# Design review of a minibinder against an HPF/RaiA family protein

Target, an HPF/RaiA family ribosome-associated protein from Bacteroidota: MKIQFNTDNNIKGSEKFREPLITMLSEELSRFSDKISRLEVFLTDETGKKNGQMDKRCVLEARIAGRQPVAVKSKADTIHKAVDVAVDKLKNSLTTKLDRRKNHVKKSES

Starting design, a 92-residue minibinder: SDEEEARAALKILYSAVERHLVENKPISEADAKEIVAKLREASRKMPDSKALSANLRGMQLYLILLADDDVTEAQTKDHLRGVRAKAEAALQ

Modelled complex:
Amino acid sequence: MKIQFNTDNNIKGSEKFREPLITMLSEELSRFSDKISRLEVFLTDETGKKNGQMDKRCVLEARIAGRQPVAVKSKADTIHKAVDVAVDKLKNSLTTKLDRRKNHVKKSES
Amino acid sequence: SDEEEARAALKILYSAVERHLVENKPISEADAKEIVAKLREASRKMPDSKALSANLRGMQLYLILLADDDVTEAQTKDHLRGVRAKAEAALQ
């Protein structure tokens, strides 16, 4: 599984947390690693809100060979919280869309 | 047992987070790394545990937060409140 970061220019220090996040994401999604060819990570800083609520956005898009991509999004006041929420959403969505009963029958296990 | 080991790791996590949130005694980098190691080992033995996975991720993100100059203490505490809630649910 390849993990690709696409970060907004507004996000300071994103290079510092890129590798630790790649390691974390690889571990979190390891049970799906044989089905996911690429995970794209989109991190943005939403401008315009002075009160600071939910101004960081994370989109995770898992590309699965032979199927539609699975994408989730989250907003939070920090990048790290947005990522945390998005990972939960992605794992739940992957479980649902790759339901063991459906995927076991239709796709070979390896 | 693996379940007892997992519960022990979650209790250590919960106690450290409570000291940070309630007593204002920040979780050191060294203590956070030790907690991550305990959770990682427990998660390896129980790979289907959502509680271990979520709490491991929460502490890995805490280590990343420690290195981020732009994160405020209020934002760090908000992150840890989320970690505490997940640990509490798992320990019930």
């Amino acid at each position: 599984m390849k993990i690709q970061f696409n970060t907004d220019n507004n996000i300071k220090g994103s290079e510092k947390f890129r590798e630790p996040l790649i390691t974390m994401l690889s571990e979190e999604l390891s049970r799906f690693s044989d089905k996911i060819s690429r995970l794209e990570v989109f991190l943005t800083d939403e401008t315009g809100k002075k009160n600071g609520q939910m101004d960081k956005r994370c989109v995770l898009e898992a590309r699965i060979a032979g199927r539609q991509p699975v994408a989730v999004k989250s907003k939070a006041d920090t990048i790290h919280k947005a990522v945390d929420v998005a990972v939960d959403k992605l794992k739940n969505s992957l479980t649902t869309k790759l339901d063991r009963r459906k995927n076991h029958v239709k796709k070979s296990e390896s | 047992s693996d379940e007892e080991e997992a519960r022990a790791a979650l209790k250590i996590l919960y106690s450290a987070v409570e000291r940070h949130l309630v007593e204002n005694k920040p979780i050191s980098e060294a203590d956070a790394k030790e907690i991550v190691a305990k959770l990682r080992e427990a998660s390896r033995k129980m790979p289907d545990s959502k509680a271990l996975s979520a709490n491991l991720r929460g502490m890995q993100l805490y280590l990343i937060l420690l290195a981020d100059d732009d994160v405020t203490e209020a934002q760090t505490k908000d992150h840890l409140r989320g970690v505490r809630a997940k640990a509490e649910a798992a320990l019930q």

The site lay mainly on the target's helices, where F17, P20, L21 and M24 formed a nonpolar patch beside H80, bordered by acidic E27, E28 and D84. The binder laid helix 3 across this patch, with helices 2 and 4 adding salt bridges. All structures were predicted, and every binding outcome was inferred from them rather than measured.

Round 1. R40N+V71Y+D78Y replaced binder R40 and D78, which formed salt bridges with target E27 and K81, and V71, which grazed target H80. Predicted binding was greatly reduced. The pose shifted, both bridges vanished and neither tyrosine found a steady partner. Losing the charge pairs probably contributed.

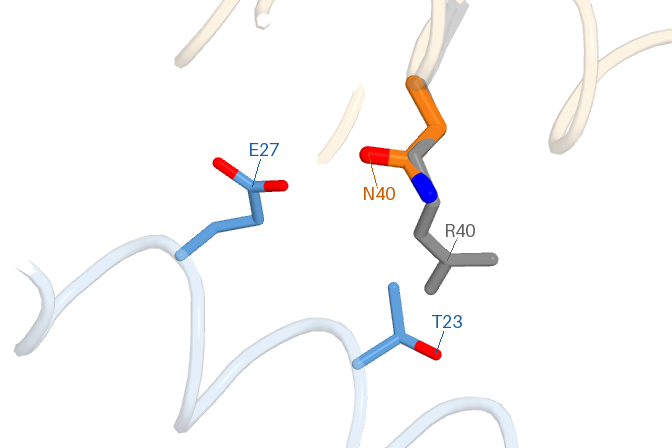
R40N near target T23 and E27, with the old binder laid onto the new pose (old side chain gray, new orange, target blue). Throughout, dashed lines are the polar contacts of just the one model drawn; the discussion ignores those that don't recur across predictions.

Round 2. L61F+D68R altered binder L61, which lay against target M24, H80 and D84, and D68, which touched target H80. The variant came out behind in the prediction. The phenylalanine reached target L21 and V83 but left D84, while the arginine only brushed target K12 and F17. Either added bulk or the lost loop contact could have been responsible.

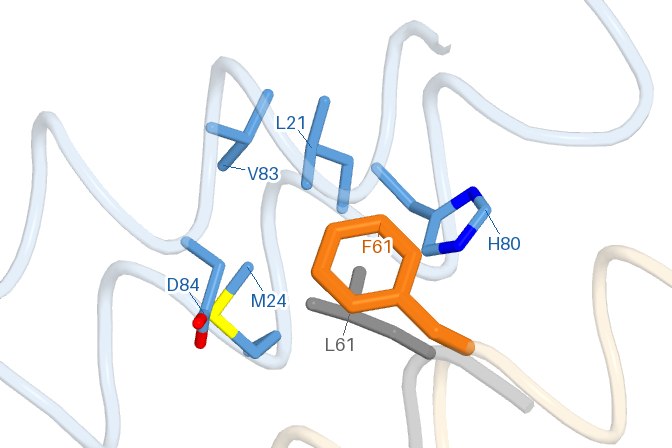
L61F among target L21, M24, H80, V83 and D84.

Round 3. R40N+L61H changed the arginine paired with target E27 and the central leucine over target M24. The predicted loss was large, and no reliable pose emerged. A polar ring may have suited the nonpolar patch poorly, though the missing charge could also have mattered.

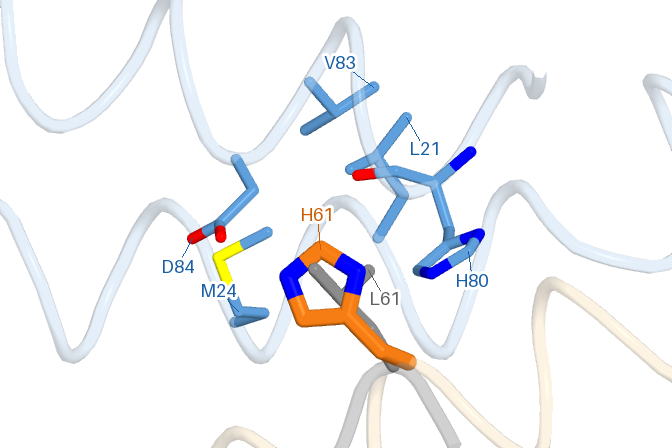
L61H with target L21, M24, H80, V83 and D84.

Round 4. R40K+L61I+K86R made conservative swaps at the central leucine and at the salt bridges to target E27 and D84. This combination was expected to be a much weaker binder. It could not be placed with confidence, leaving no contacts to explain why.

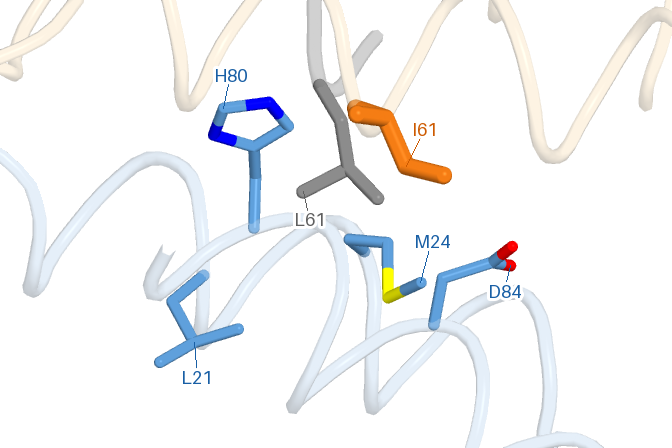
L61I beside target L21, M24, H80 and D84.

Round 5. R57Y+L61Y replaced the central leucine and binder R57, which touched target M24 and V87 and paired with target E28, D84 and D88. Predicted binding fell steeply, with no dependable pose. Two bulky rings a helical turn apart may have crowded the interface.

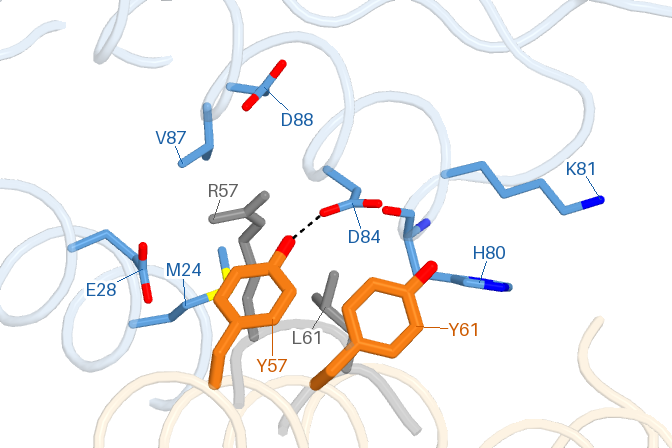
R57Y+L61Y with target residues including M24, E28, H80 and D84.

Round 6. R40K+I64P changed the partner of target E27 and binder I64, which nestled among target F17, P20, L21 and H80. The modelled interface deteriorated. Lysine kept the salt bridge, but proline touched only target P20. Lost packing, perhaps with helix strain, seemed the likelier cause.

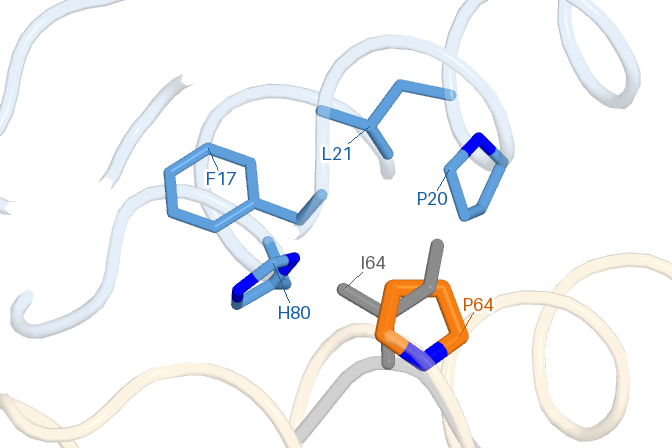
I64P against target F17, P20, L21 and H80.

Round 7. In K50L+L65T+D70Y, the original lysine had no steady partner, the leucine rested on target H80, and the aspartate grazed target K12. The variant came out far behind in the prediction, its placement uncertain. Small, polar threonine may have covered the histidine poorly, but its effect was not isolated.

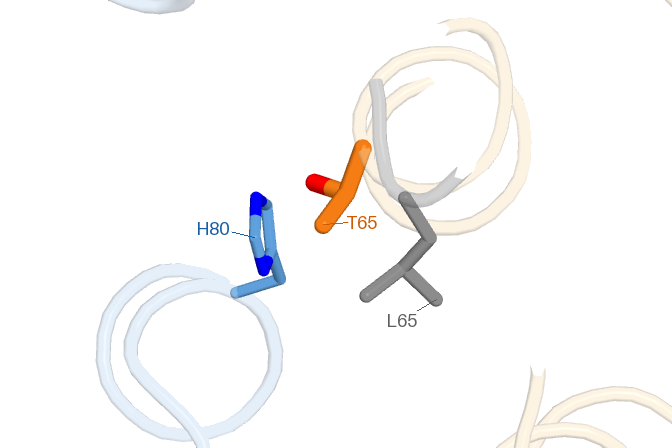
L65T near target H80, with the variant laid onto the earlier design's pose.

Round 8. S53N+L65F replaced a serine hydrogen-bonded to target E28 and K91, and the leucine on target H80. A predicted loss followed. Asparagine made no lasting contact, while phenylalanine touched target T78 and H80. The lost hydrogen bonds or the ring's bulk could have explained it.

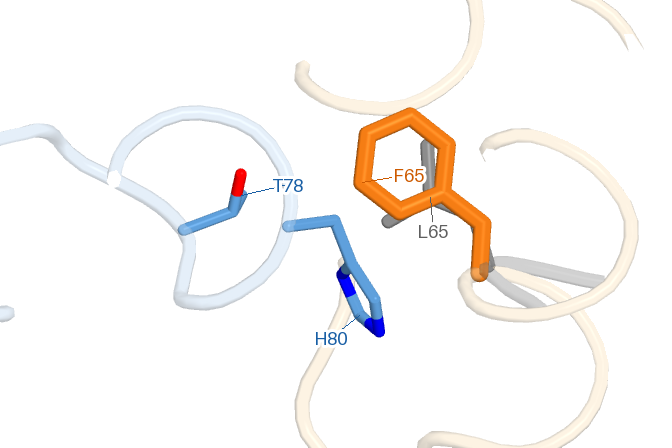
L65F beside target T78 and H80.

Round 9. R57L+I64E exchanged the arginine facing the target's acidic border and the isoleucine on its nonpolar patch. Predicted binding was sharply reduced, and no convincing pose was found. The cost of burying glutamate against target F17 and L21 was a plausible cause.

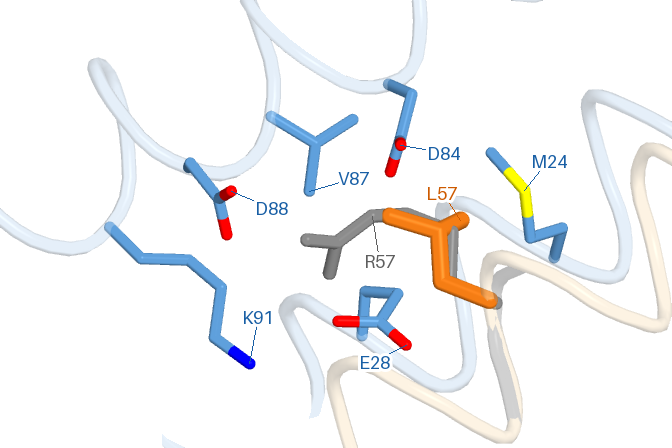
R57L near target M24, E28, D84 and D88, with the variant laid onto the earlier design's pose.

Round 10. Q60S+L61I+D70K changed binder Q60, which touched target M24 and hydrogen-bonded to target E27, along with the central leucine and the aspartate near target K12. Predicted binding was essentially unchanged, and the start remained the best design so far. Isoleucine kept the leucine's contacts, suggesting that L61I alone did not explain round 4. Serine lost the hydrogen bond, while lysine paired with target D45 but approached the like charge of target K56, so gains and losses may have cancelled.

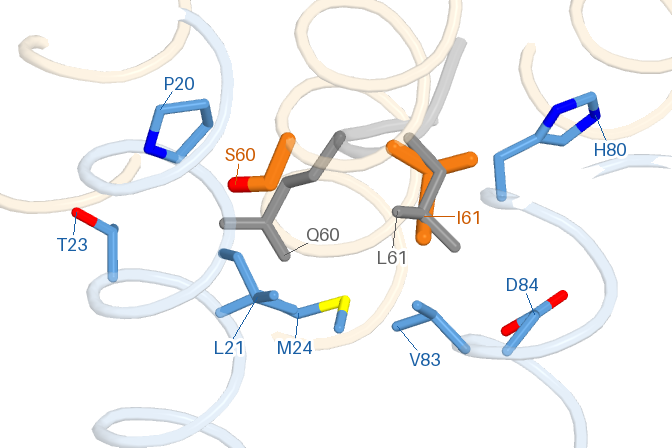
L61I+Q60S with target residues including P20, M24, H80 and D84.

Round 11. R57L+L61N+D70Y replaced the arginine at the target's acidic border, the leucine over target M24 and the aspartate near target K12. The result was a heavy predicted loss without a trustworthy pose. As in round 3, a polar residue at binder position 61 may have been costly.

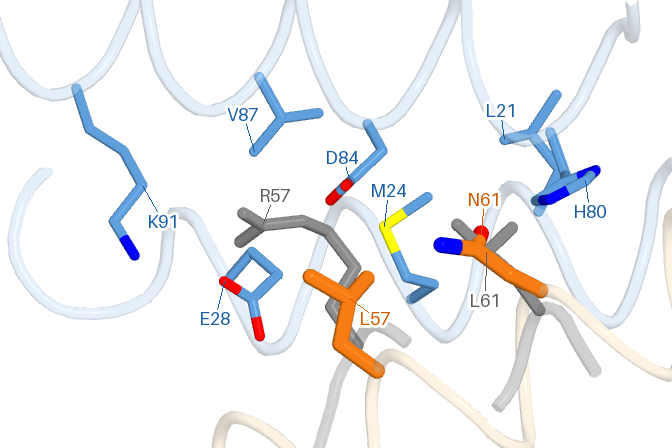
R57L+L61N with target residues including M24, E28, H80 and D84.

Round 12. L65F+D70S changed the leucine on target H80 and the aspartate that brushed target K12. The modelled interface deteriorated badly. Phenylalanine still touched the histidine and serine had no steady partner, so the contacts did not explain the size of the loss. Together with round 8, it cast suspicion on a ring at binder position 65.

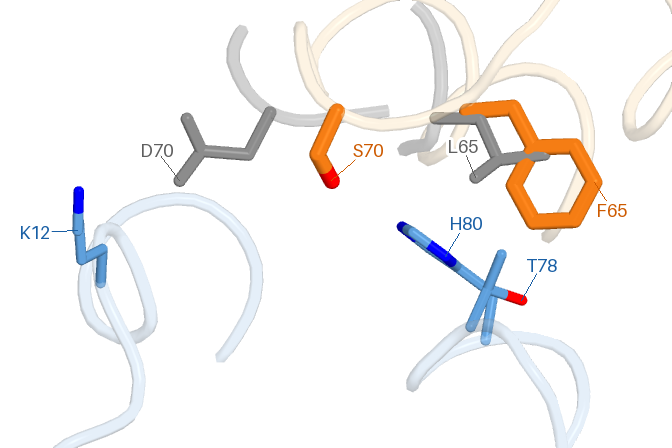
L65F+D70S near target K12, T78 and H80.

Round 13. R57E+D68E reversed the charge of binder R57, which paired with target E28, D84 and D88 but sat near target K91, and lengthened the aspartate touching target H80. Predicted binding improved, making this the best design so far. Binder E68 lay against target T78 and I79 and hydrogen-bonded to the backbone of target I79 and H80, as well as to the histidine side chain. Its longer reach may have outweighed the repulsion between binder E57 and target E28 and D84, and the loss of binder S53's hydrogen bonds. Binder A67 also gained contact with target K16 and F17.

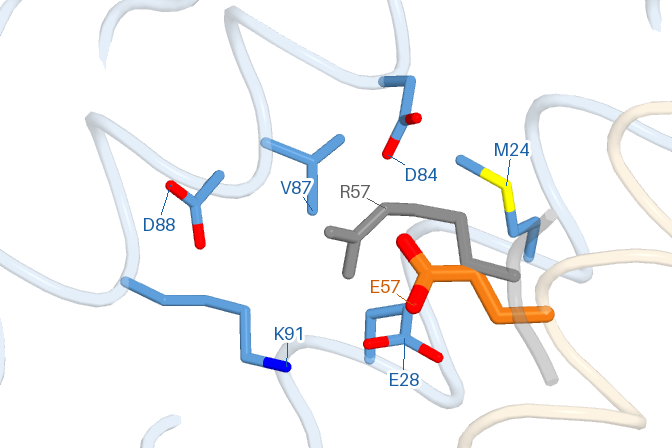
R57E among target M24, E28, D84, V87, D88 and K91.

Round 14. D31E+E68D, made on the round 13 design, changed a residue with no steady target contact and shortened the glutamate bonded to target I79 and H80. The variant was expected to be a weaker binder. Aspartate only grazed target I79, and binder E31 still had no partner, which pointed to the lost hydrogen bonds.

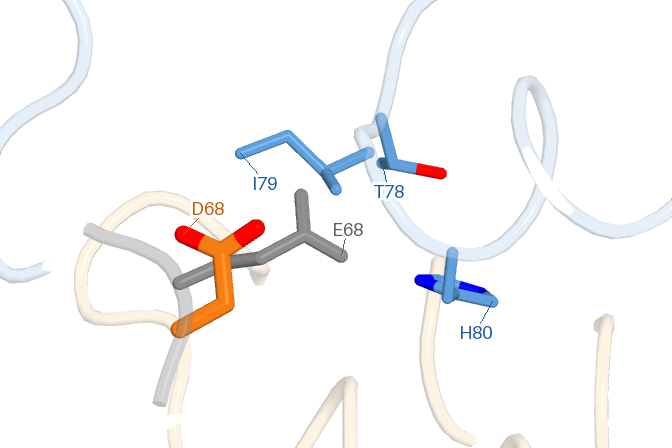
E68D beside target T78, I79 and H80.

Round 15. L56N+L61S+Q75E replaced a leucine that brushed target E27, the central leucine over target M24, and a glutamine resting on target T78. It came out far behind in the prediction. Asparagine hydrogen-bonded to target E27, and serine to target D84 and the H80 backbone. These bonds apparently could not repay the lost nonpolar packing and the new glutamate's closeness to acidic target D77.

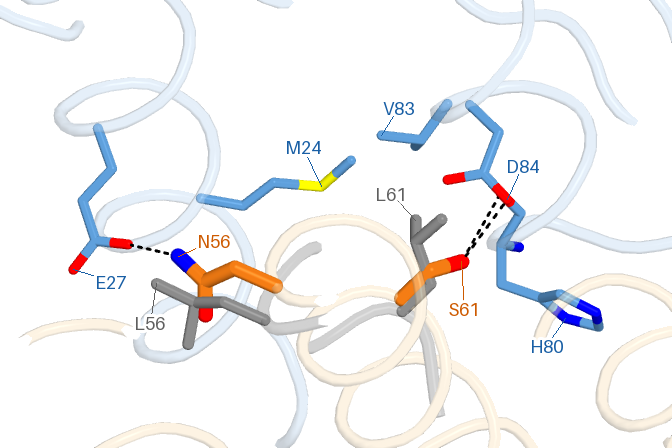
L61S+L56N with target M24, E27, H80, V83 and D84.

Round 16. L56R+E57P+I64V altered the leucine near target E27, the glutamate against target E28 and the isoleucine on the nonpolar patch. The predicted loss was severe. The binder adopted a different pose, with arginine bridging to target E28, D84 and D88, proline making no steady contact and valine only skimming target H80. A distorted helix and reduced packing may both have contributed.

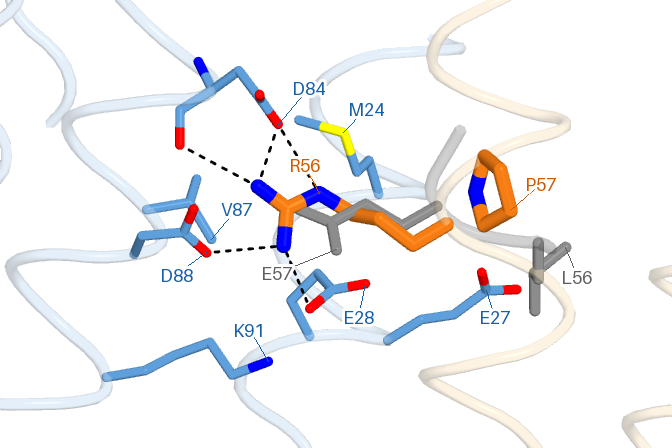
L56R+E57P with target residues including E27, E28, D84 and D88.

Round 17. L56K+L65I+E68D changed the leucine near target E27, the leucine on target H80 and the glutamate bonded to target I79 and H80. The variant came out ahead in the prediction and became the best design so far. Binder K56 formed a salt bridge with target E27, I65 stayed on target H80, and D68 moved against target F17. Binder D69 also paired with target K16, and binder Q75 hydrogen-bonded to target D77. Since E68D had accompanied a loss in round 14, the gain probably came from the other mutations or from the combination.

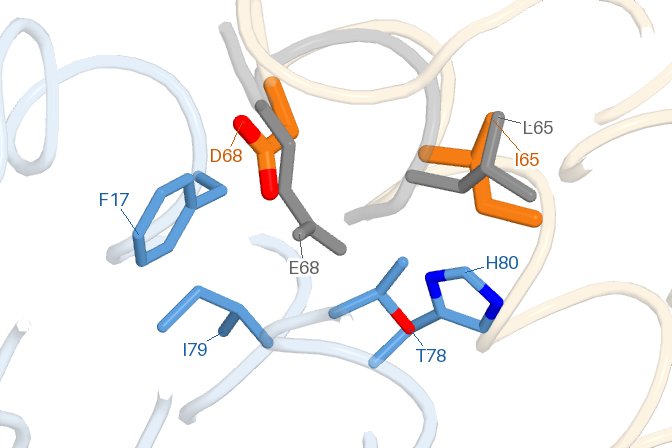
E68D+L65I near target F17, T78, I79 and H80.

Round 18. Q60R+L63V, made on the round 17 design, replaced the glutamine contacting target M24 and E27 and a leucine that grazed target P20. Predicted binding was greatly reduced. Arginine paired with target E27 and valine touched target P20, but binder I64 lost contact with target F17. That may have mattered, though the contacts did not clearly explain so large a drop.

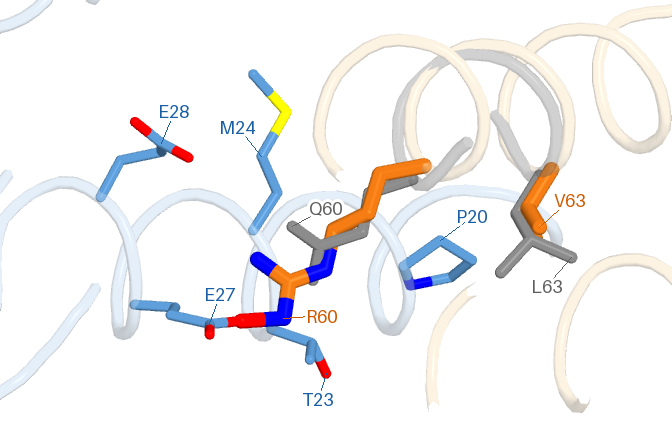
Q60R+L63V with target P20, T23, M24, E27 and E28.

The best design overall came from round 17. It differed from the start by L56K+R57E+L65I and was expected to be a much stronger binder.

Final design: SDEEEARAALKILYSAVERHLVENKPISEADAKEIVAKLREASRKMPDSKALSANKEGMQLYLIILADDDVTEAQTKDHLRGVRAKAEAALQ

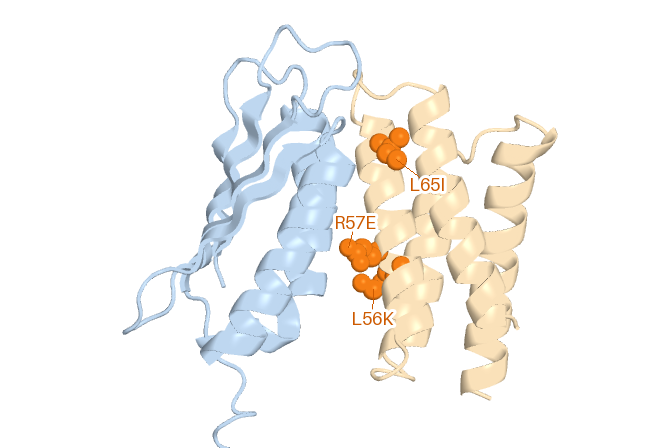
The final complex, with the target pale blue, the binder pale orange and side chains that differ from the start as orange spheres.

Against this target, the predictions favored medium-sized aliphatic side chains along binder helix 3: leucine or possibly isoleucine at 61 over target M24 and H80, isoleucine at 64 on target F17, P20 and L21, and isoleucine or leucine at 65 against target H80. Around that core, they favored binder R40, K56 and Q60 facing target E27, binder D69 and D78 pairing with target K16 and K81, and neutral binder Q75 beside target D77. Binder position 57 did not need arginine despite its acidic surroundings, and the preferred acid at 68 seemed to depend on the other mutations.

The predictions disfavored variants with aromatic or polar residues in the core, proline in helix 3 or asparagine at 40, although each of these came with other mutations. New hydrogen bonds and salt bridges did not rescue variants that gave up core packing.